# Designing a minibinder against a Flavobacteriaceae phage tail protein

The target is a phage tail protein from Flavobacteriaceae, or possibly one domain of it. Its binding site is mostly β-strand, with exposed backbone edges and a mix of hydrophobic and charged side chains.

Target sequence: MSFLAKLFINRRVINVLDTNIRFYQQVNPDNFKPAALPMGGVFNLTIEADGNTDLLGLALSPDTMCEGYIRFYKRDGMTRMRDYEFFDTHIVSYQRNFEGYYGKVTTDHYVLSPGILRIGDMVLEKWWKVSDLAVKDAPAPPPEPKKKPVVKDYFITDKDGNRIEETKIGEMITLNISTQDMIGETMTINLSDPTADFMYNGMVLEDDTLKDLMVTKNMEKIKLKVVEPQPKE

The starting design, a 72-residue minibinder: SRTYRIQLSDDLTLTYNDGWDVTISKEEDKEDNALYIEMEFENDDYRVIIELRKDLDTGKYQVLDIDLSPLD

Predicted complex (target, then binder):
Amino acid sequence: MSFLAKLFINRRVINVLDTNIRFYQQVNPDNFKPAALPMGGVFNLTIEADGNTDLLGLALSPDTMCEGYIRFYKRDGMTRMRDYEFFDTHIVSYQRNFEGYYGKVTTDHYVLSPGILRIGDMVLEKWWKVSDLAVKDAPAPPPEPKKKPVVKDYFITDKDGNRIEETKIGEMITLNISTQDMIGETMTINLSDPTADFMYNGMVLEDDTLKDLMVTKNMEKIKLKVVEPQPKE
Amino acid sequence: SRTYRIQLSDDLTLTYNDGWDVTISKEEDKEDNALYIEMEFENDDYRVIIELRKDLDTGKYQVLDIDLSPLD
């Protein structure tokens, strides 16, 4: 029975489709000597492919290191079971696979070489690591008083900017969301309406939900097209 | 809590503490002239199994596998 797992890297959360968290020594297949870089062990990830190329960029950058973690969840899919943290990590291999005729279509396979791997409070360190976890874990300078992020209000406006309470099929509307102390956070907005669905950037919203919307200013304005309700599958 | 630091091989160092239950087993392979060592670390949340090979001719250790599979 497989566990739900997610990769947290580069401010992204990515579904992990398969992983075998095992170190193994890579060798040059032509002469059975260690690879050009001293690996000391690697592990494999298979993730959902998307249009984002940032991880591929890390794989193509031989001197660039990354960090992140893999989170496994309990069977409820929401409760954290465990984290596997990686630091000073090279992405040493990338391959994209197309399996489109059976549903889930495109996957990315990455091989990661962590200089530091932390498993709970156990730490595995390679000789070539750069970071010092004691320094990274040191208390930050005294922070400014924490602000409390809040969504203050939201409302819709028509194409002329007039506030409206009801929508009509085919209408372009603007969703206005007022926030406070929330810049840099993400929000998810559910627009459930039994009489209408909504199109954002040319695509009808799944479950009437705007997912993972980054807040960049105190008033976000989001253009939507009101469309006929879609059959629920 | 006490912290332990073990040089698993020339390339890899392990640090852990008293919170882990540790079981170690060893088996000699005379055809390979090597000592195979399995170290199992377990706590409430994690299980880590480390397999090492000690070359009996050189005395050098090599990490063969580290299995980080989630507990059931």

Binder strand 2 pairs with the target backbone at Val123 and Glu125, while binder strand 6 pairs with target Ile21 and Phe23. Each trial mutates the best binder so far, which I call the template. All structures and binding outcomes here come from a prediction model, and none is measured.

## Around target Met122 and the outskirts of the site

Trial 1 makes Y16L and F41Q in the starting design, where Tyr16 and Phe41 both pack against target Met122. The result is a large predicted loss, and the variant has no reliable docked position. Aromatic rings suit methionine's flexible, sulfur-containing side chain, so removing both may leave it poorly covered. The two mutations cannot be judged separately here.

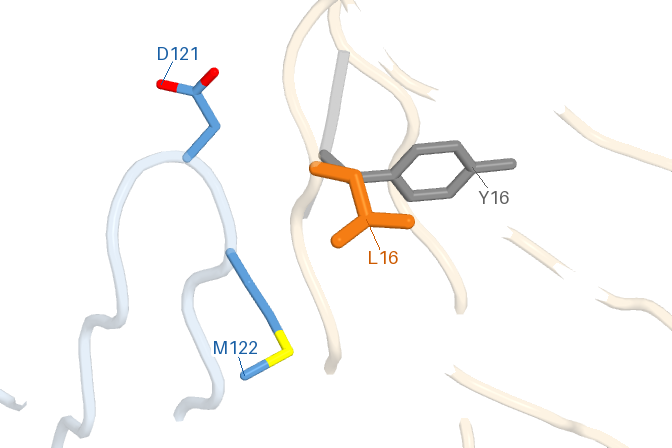
Y16L beside target Asp121 and Met122, with the old side chain gray, the new one orange and target residues blue. The close-ups each come from a single predicted structure, whose polar contacts are dashed; the text counts only contacts that most of the models share.

Trial 2 combines K26Q and D65Q. Binder Lys26 has no consistent partner, and Asp65 forms a salt bridge with target Arg22. The pair comes out ahead in the prediction and becomes the template. Gln26 hydrogen-bonds to the backbone of target Lys211, and Gln65 rests against Arg22. Binder Tyr4 also reaches target Ile183, and Ile6 reaches target Gly184 and Thr216. This wider footprint may explain the gain, though neither mutation can claim it alone.

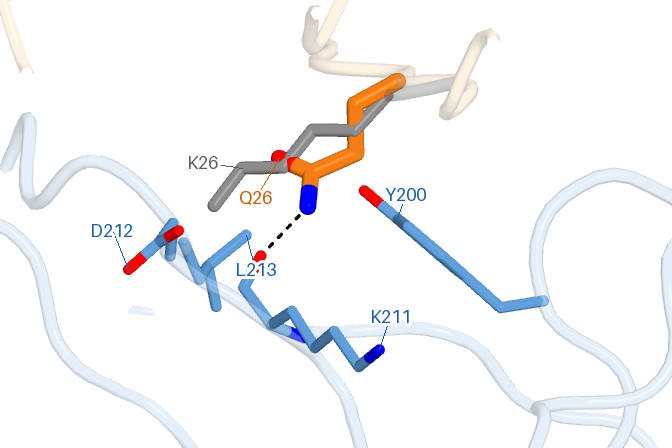
K26Q with target Tyr200, Lys211, Asp212 and Leu213.

Trial 3 tries Q26M and K54L. Gln26 holds that new hydrogen bond, while Lys54 makes a salt bridge with target Asp212. The variant is predicted to bind much worse. Neither replacement finds a steady partner, and the contacts of binder Tyr4 and Ile6 disappear too. Hydrophobic side chains cannot reproduce those polar links, which probably help hold this outlying region against the binder.

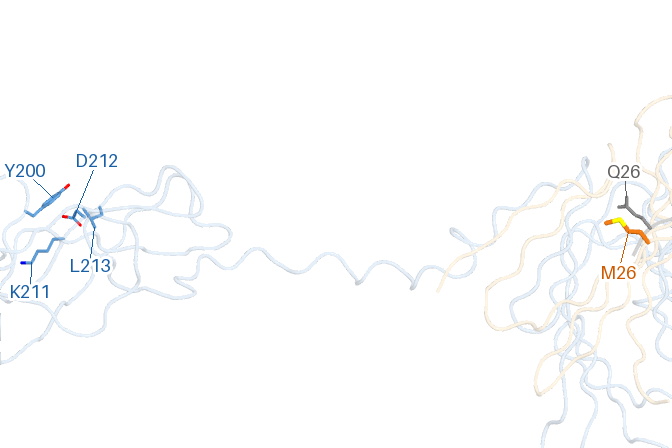
Q26M with target Tyr200, Lys211, Asp212 and Leu213.

## Binder strand 2 and the target's Arg82 flank

Trial 4 is L12F, at a leucine lying against target Leu124, Glu125 and Lys126. The prediction is essentially unchanged, so the template stays. Phe12 keeps Leu124 and Lys126 but exchanges Glu125 for target Phe23. There seems to be room for either hydrophobic side chain, with no clear reward for the larger one.

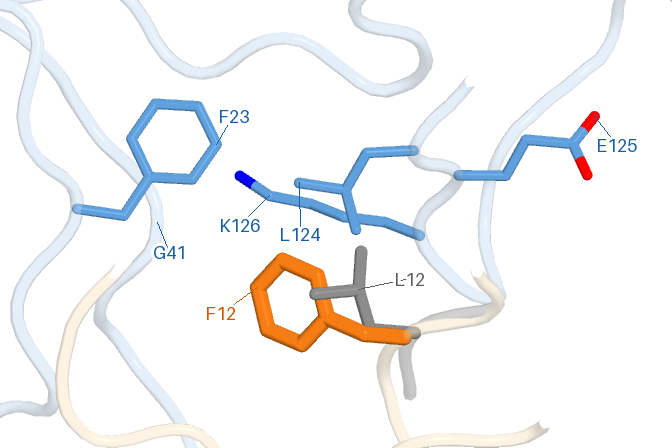
L12F among target Phe23, Gly41, Leu124, Glu125 and Lys126.

Trial 5 pairs Y46H with I66M. Tyr46 touches target Arg82, Tyr84, Ile119 and Gly120 and hydrogen-bonds to the backbone of Asp83. Ile66 pairs with the backbone of target Phe23 and packs against Phe23 and Leu124. The calculation strongly disfavors this combination. His46 gains a hydrogen bond to Arg82 but loses Asp83 and Gly120, whereas Met66 keeps the same partners. Histidine's shorter reach is a plausible cause, although flexible methionine could also fit less snugly than isoleucine.

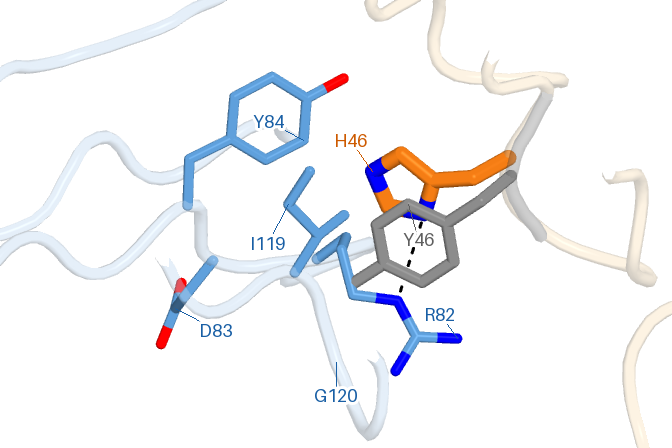
Y46H with target Arg82, Asp83, Tyr84, Ile119 and Gly120.

Trial 6 introduces R5L and Y16S. Arg5 forms a salt bridge with target Glu125. Tyr16 packs against target Met122 and Thr216, and hydrogen-bonds to the latter's backbone. A large predicted loss follows, with no dependable placement of the binder. Losing a charge pair and an aromatic ring together may be too much. Both variants lacking Tyr16 fare badly, but each carries a second mutation.

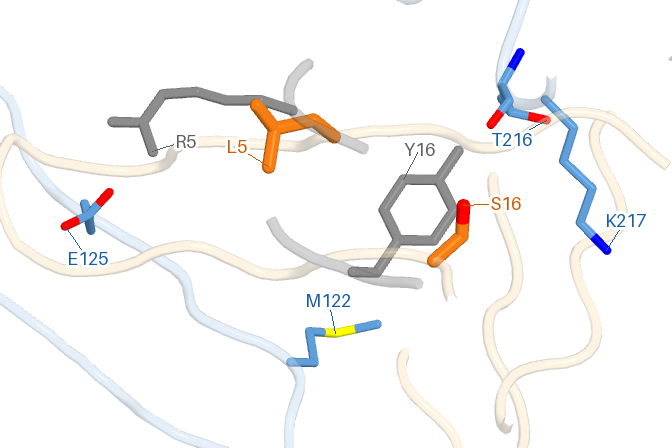
R5L and Y16S with target Met122, Glu125, Thr216 and Lys217.

Trial 7 makes D45N in a binder loop, where Asp45 has a backbone-mediated hydrogen bond with target Arg82. It comes out about level in the prediction and is not kept. Asn45 retains the bond, suggesting that the negative charge contributes little in this template.

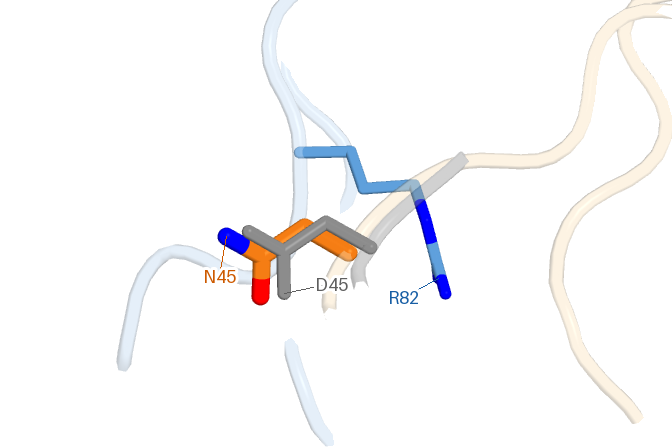
D45N beside target Arg82.

## Binder strand 6 and the neighboring surface

Trial 8 is P70I, at a proline touching target Phe3, Phe72 and Arg82. The mutation is expected to help and joins the template. Ile70 keeps those partners and adds target Tyr84. Binder Asp45 trades its backbone hydrogen bond for salt bridges with target Arg80 and Arg82, while binder Leu64 loses its backbone pairing with target Gln25. Isoleucine suits a strand better than proline does, and probably fills this aromatic patch more fully.

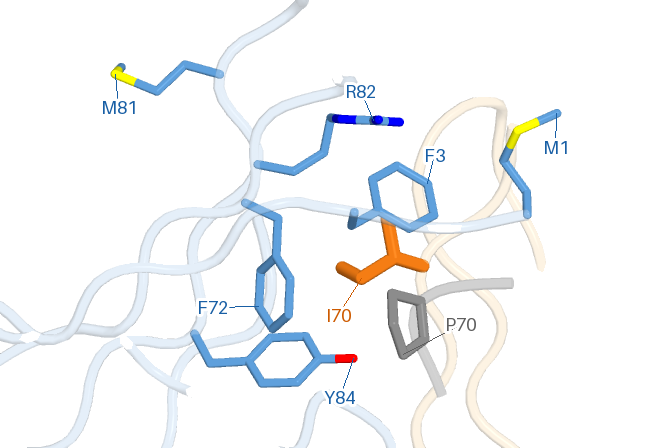
P70I with target Met1, Phe3, Phe72, Met81, Arg82 and Tyr84.

Trial 9 makes F41R alone, replacing a ring that rests on target Met122. The variant falls far behind in the prediction, and no convincing complex emerges. This isolates binder position 41 as sensitive. Together with the glutamine in trial 1, it suggests that a polar or charged group is a poor substitute for the ring, whether at the interface or in the binder's own fold.

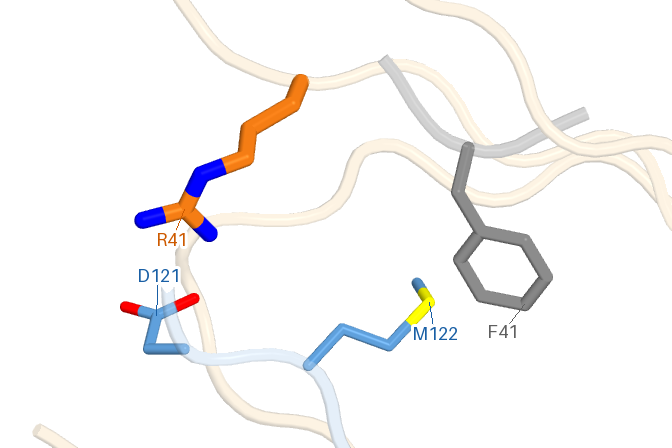
F41R beside target Asp121 and Met122.

Trial 10 combines I6L and V63W. Ile6 contacts target Ile183, Gly184 and Thr216, while Val63 only grazes target Gln25. The calculation favors the pair, and both enter the template. Trp63 spreads across target Phe23, Tyr24, Gln25 and Gly41, with a backbone hydrogen bond to Gln25. Leu6 has no steady target contact, and binder Tyr16 leaves target Met122. The broad indole ring covering underused surface is the likely benefit, but it is not tested alone.

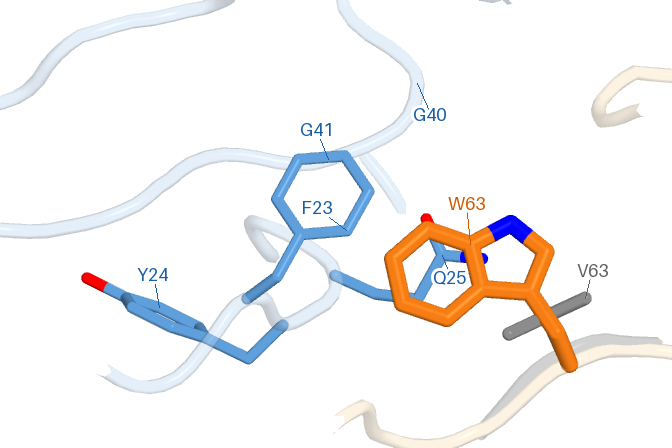
V63W with target Phe23, Tyr24, Gln25, Gly40 and Gly41.

Trial 11 revisits L12F, now with M39L. Leu12 still lies against target Leu124, Glu125 and Lys126, and Met39 has no regular partner. There is no clear predicted gain or loss, and neither mutation is retained. Phe12 adds target Phe23, while Leu39 reaches target Met214 and Thr216. Extra contacts evidently need not improve the prediction.

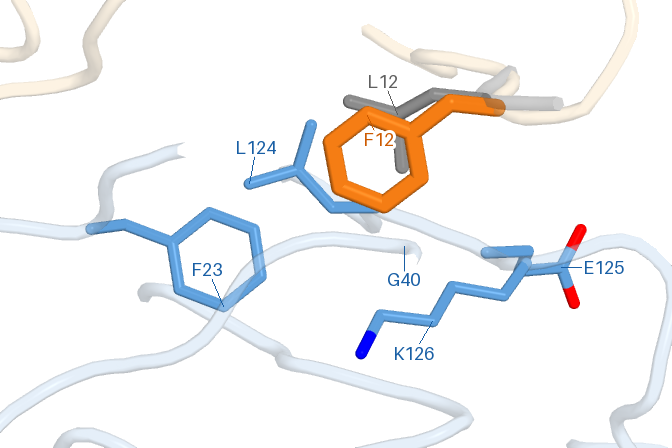
L12F among target Phe23, Gly40, Leu124, Glu125 and Lys126.

Trial 12 tries D45W and D72W. Asp45 has salt bridges with target Arg80 and Arg82. Binder Asp72 has one with target Lys74 and also touches Met1. The variant is predicted to bind about as well as the template, which stays. Trp45 leans on Arg82, and Trp72 contacts target Phe3, Phe72, Tyr73, Lys74 and Arg82, while binder Ile70 loses Phe3. Packing against aromatic and basic side chains may roughly offset the lost charge pairs.

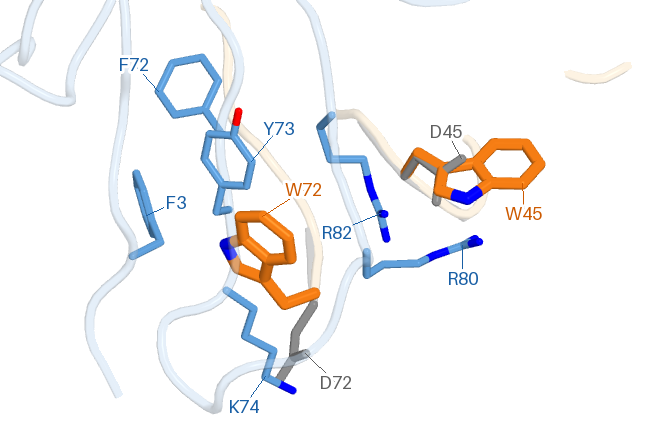
D45W and D72W with target Phe3, Phe72, Tyr73, Lys74, Arg80 and Arg82.

## The center of the interface and the binder's tail

Trial 13 is I66N. Ile66 packs against target Phe23 and Leu124 and pairs with the Phe23 backbone. This mutation is expected to hurt badly. Asn66 preserves the backbone bond and the Phe23 contact but loses Leu124, and binder Trp63 loses its contact with target Tyr24 and its bond to Gln25. An amide is probably costly to bury between hydrophobic residues, even with strand pairing intact.

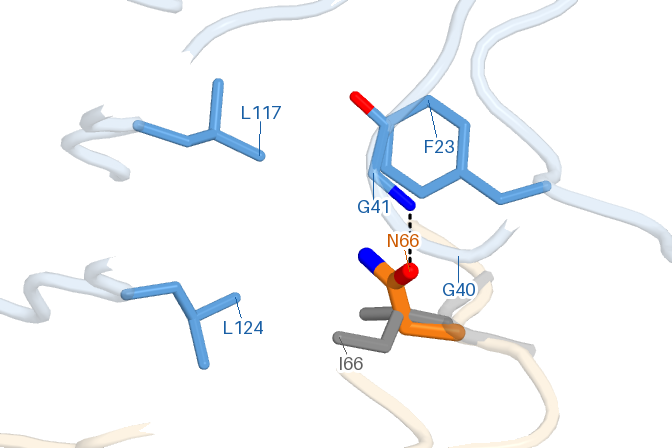
I66N with target Phe23, Gly40, Gly41, Leu117 and Leu124.

Trial 14 makes V48F, at a valine touching target Met122. The calculation puts it far behind the template. Phe48 reaches target Ile119 as well, but binder Tyr46 loses target Gly120 and its bond to Asp83, and binder Asp45 loses its salt bridge to target Arg80. The ring seems too bulky here, displacing useful neighbors.

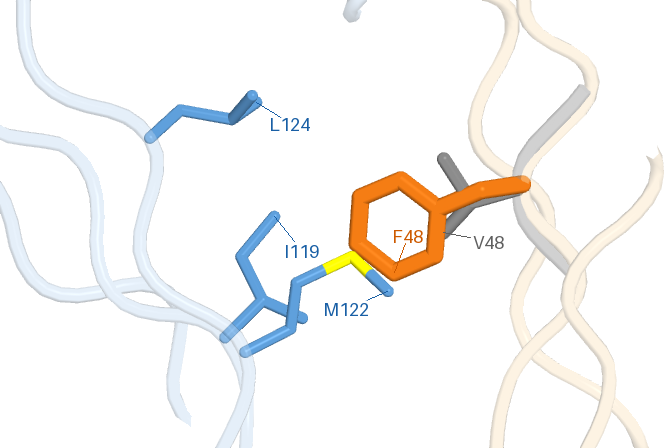
V48F with target Ile119, Met122 and Leu124.

Trial 15 pairs L8M with D72L. Leu8 just brushes target Leu124, and Asp72 touches target Met1 and forms a salt bridge with Lys74. The variant is predicted to bind worse. Met8 has no steady partner, and Leu72 only skims target Met1, Phe3 and Lys74. Unlike tryptophan, leucine may give up the salt bridge without enough packing in return, though L8M could contribute too.

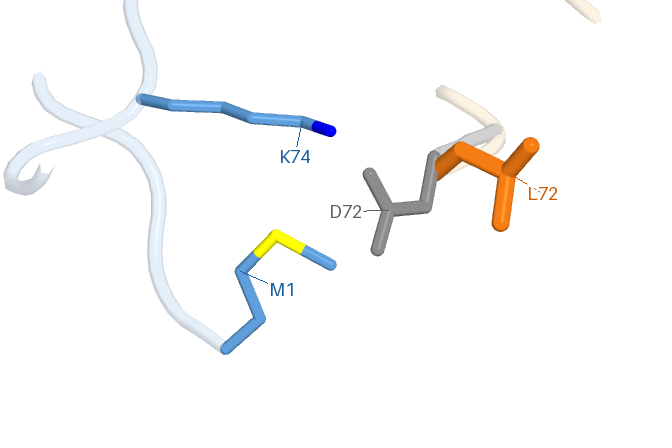
D72L beside target Met1 and Lys74.

Trial 16 is I70Y, at the isoleucine nestled against target Phe3, Phe72, Arg82 and Tyr84. The calculation disfavors it. Tyr70 retains only a faint contact with Tyr84, and binder Ser69 and Leu71 lose their backbone hydrogen bonds to target Tyr84 and Arg82. Since the smaller proline and isoleucine both sit in this patch, tyrosine is probably too large and pushes the strand's end away.

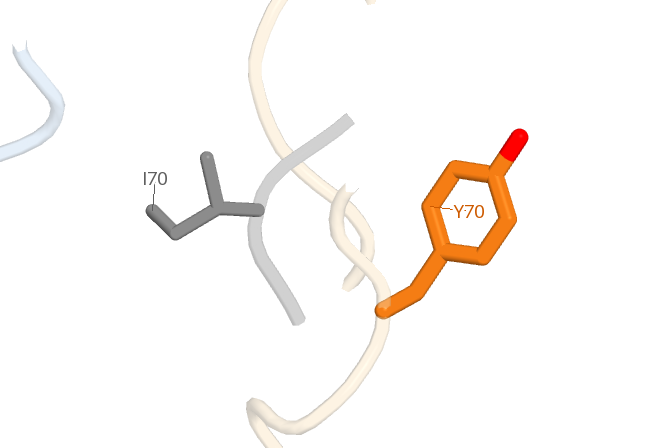
Close-up of I70Y, with no target residues drawn.

Trial 17 combines L68Q and L71S. Leu68 pairs with the backbone of target Ile21 and packs against Tyr84 and Ile119, while Leu71 has a backbone hydrogen bond with target Arg82. The outcome is a large predicted loss. Gln68 keeps the strand pairing and hydrogen-bonds to Tyr84 but loses Ile119, and Ser71 hardly reaches Arg82. The new bond probably cannot repay the lost hydrophobic packing, although the two mutations are not separated.

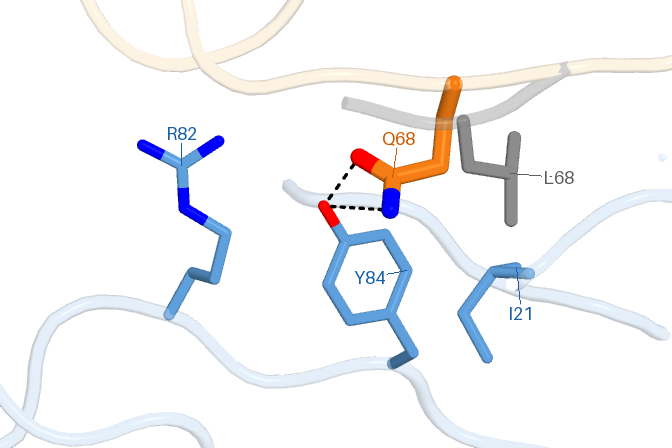
L68Q with target Ile21, Arg82 and Tyr84.

## What this target wants from a binder

The best design is the template from trial 10, carrying I6L, K26Q, V63W, D65Q and P70I. It has a confidently modelled interface and is predicted to bind far better than the starting design.

Final sequence: SRTYRLQLSDDLTLTYNDGWDVTISQEEDKEDNALYIEMEFENDDYRVIIELRKDLDTGKYQWLQIDLSILD

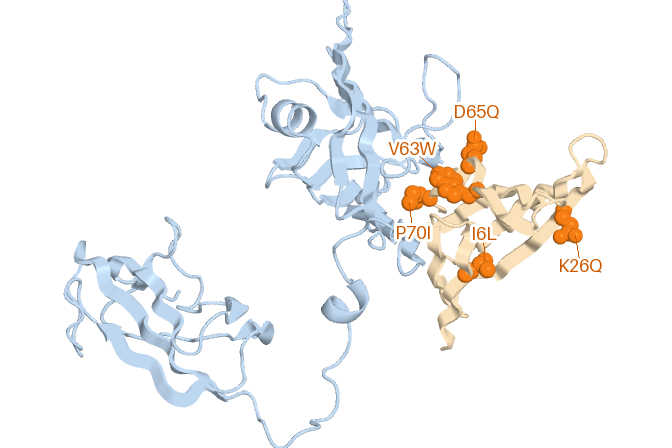
The final complex, with the target pale blue, the binder pale orange and side chains that differ from the start as orange spheres.

The predictions favor a binder that pairs with two target strand edges, using binder residues 11, 13 and 15 along target Val123 to Trp127, and residues 66 and 68 along target Ile21 to Phe23. Between them, they favor well-fitted hydrophobic side chains: binder Phe41 and a small Val48 against target Met122, Ile66 against target Phe23 and Leu124, and Leu68 against target Tyr84 and Ile119. Binder Tyr46 supplies both packing and a hydrogen bond near target Asp83. At the ends of binder strand 6, a medium-sized branched residue is favored at 70, and a broad aromatic appears useful at 63, although evidence for positions 46, 63 and 68 comes from paired mutations.

The margins are more forgiving. Binder position 12 accepts leucine or phenylalanine, and positions 45 and 72 accept aspartates or, changed together, tryptophans beside the target's basic residues. The predictions argue against polar substitutions at binder positions 41, 66 and probably 68, against large rings at 48 and 70, and against removing polar contacts without supplying packing in their place.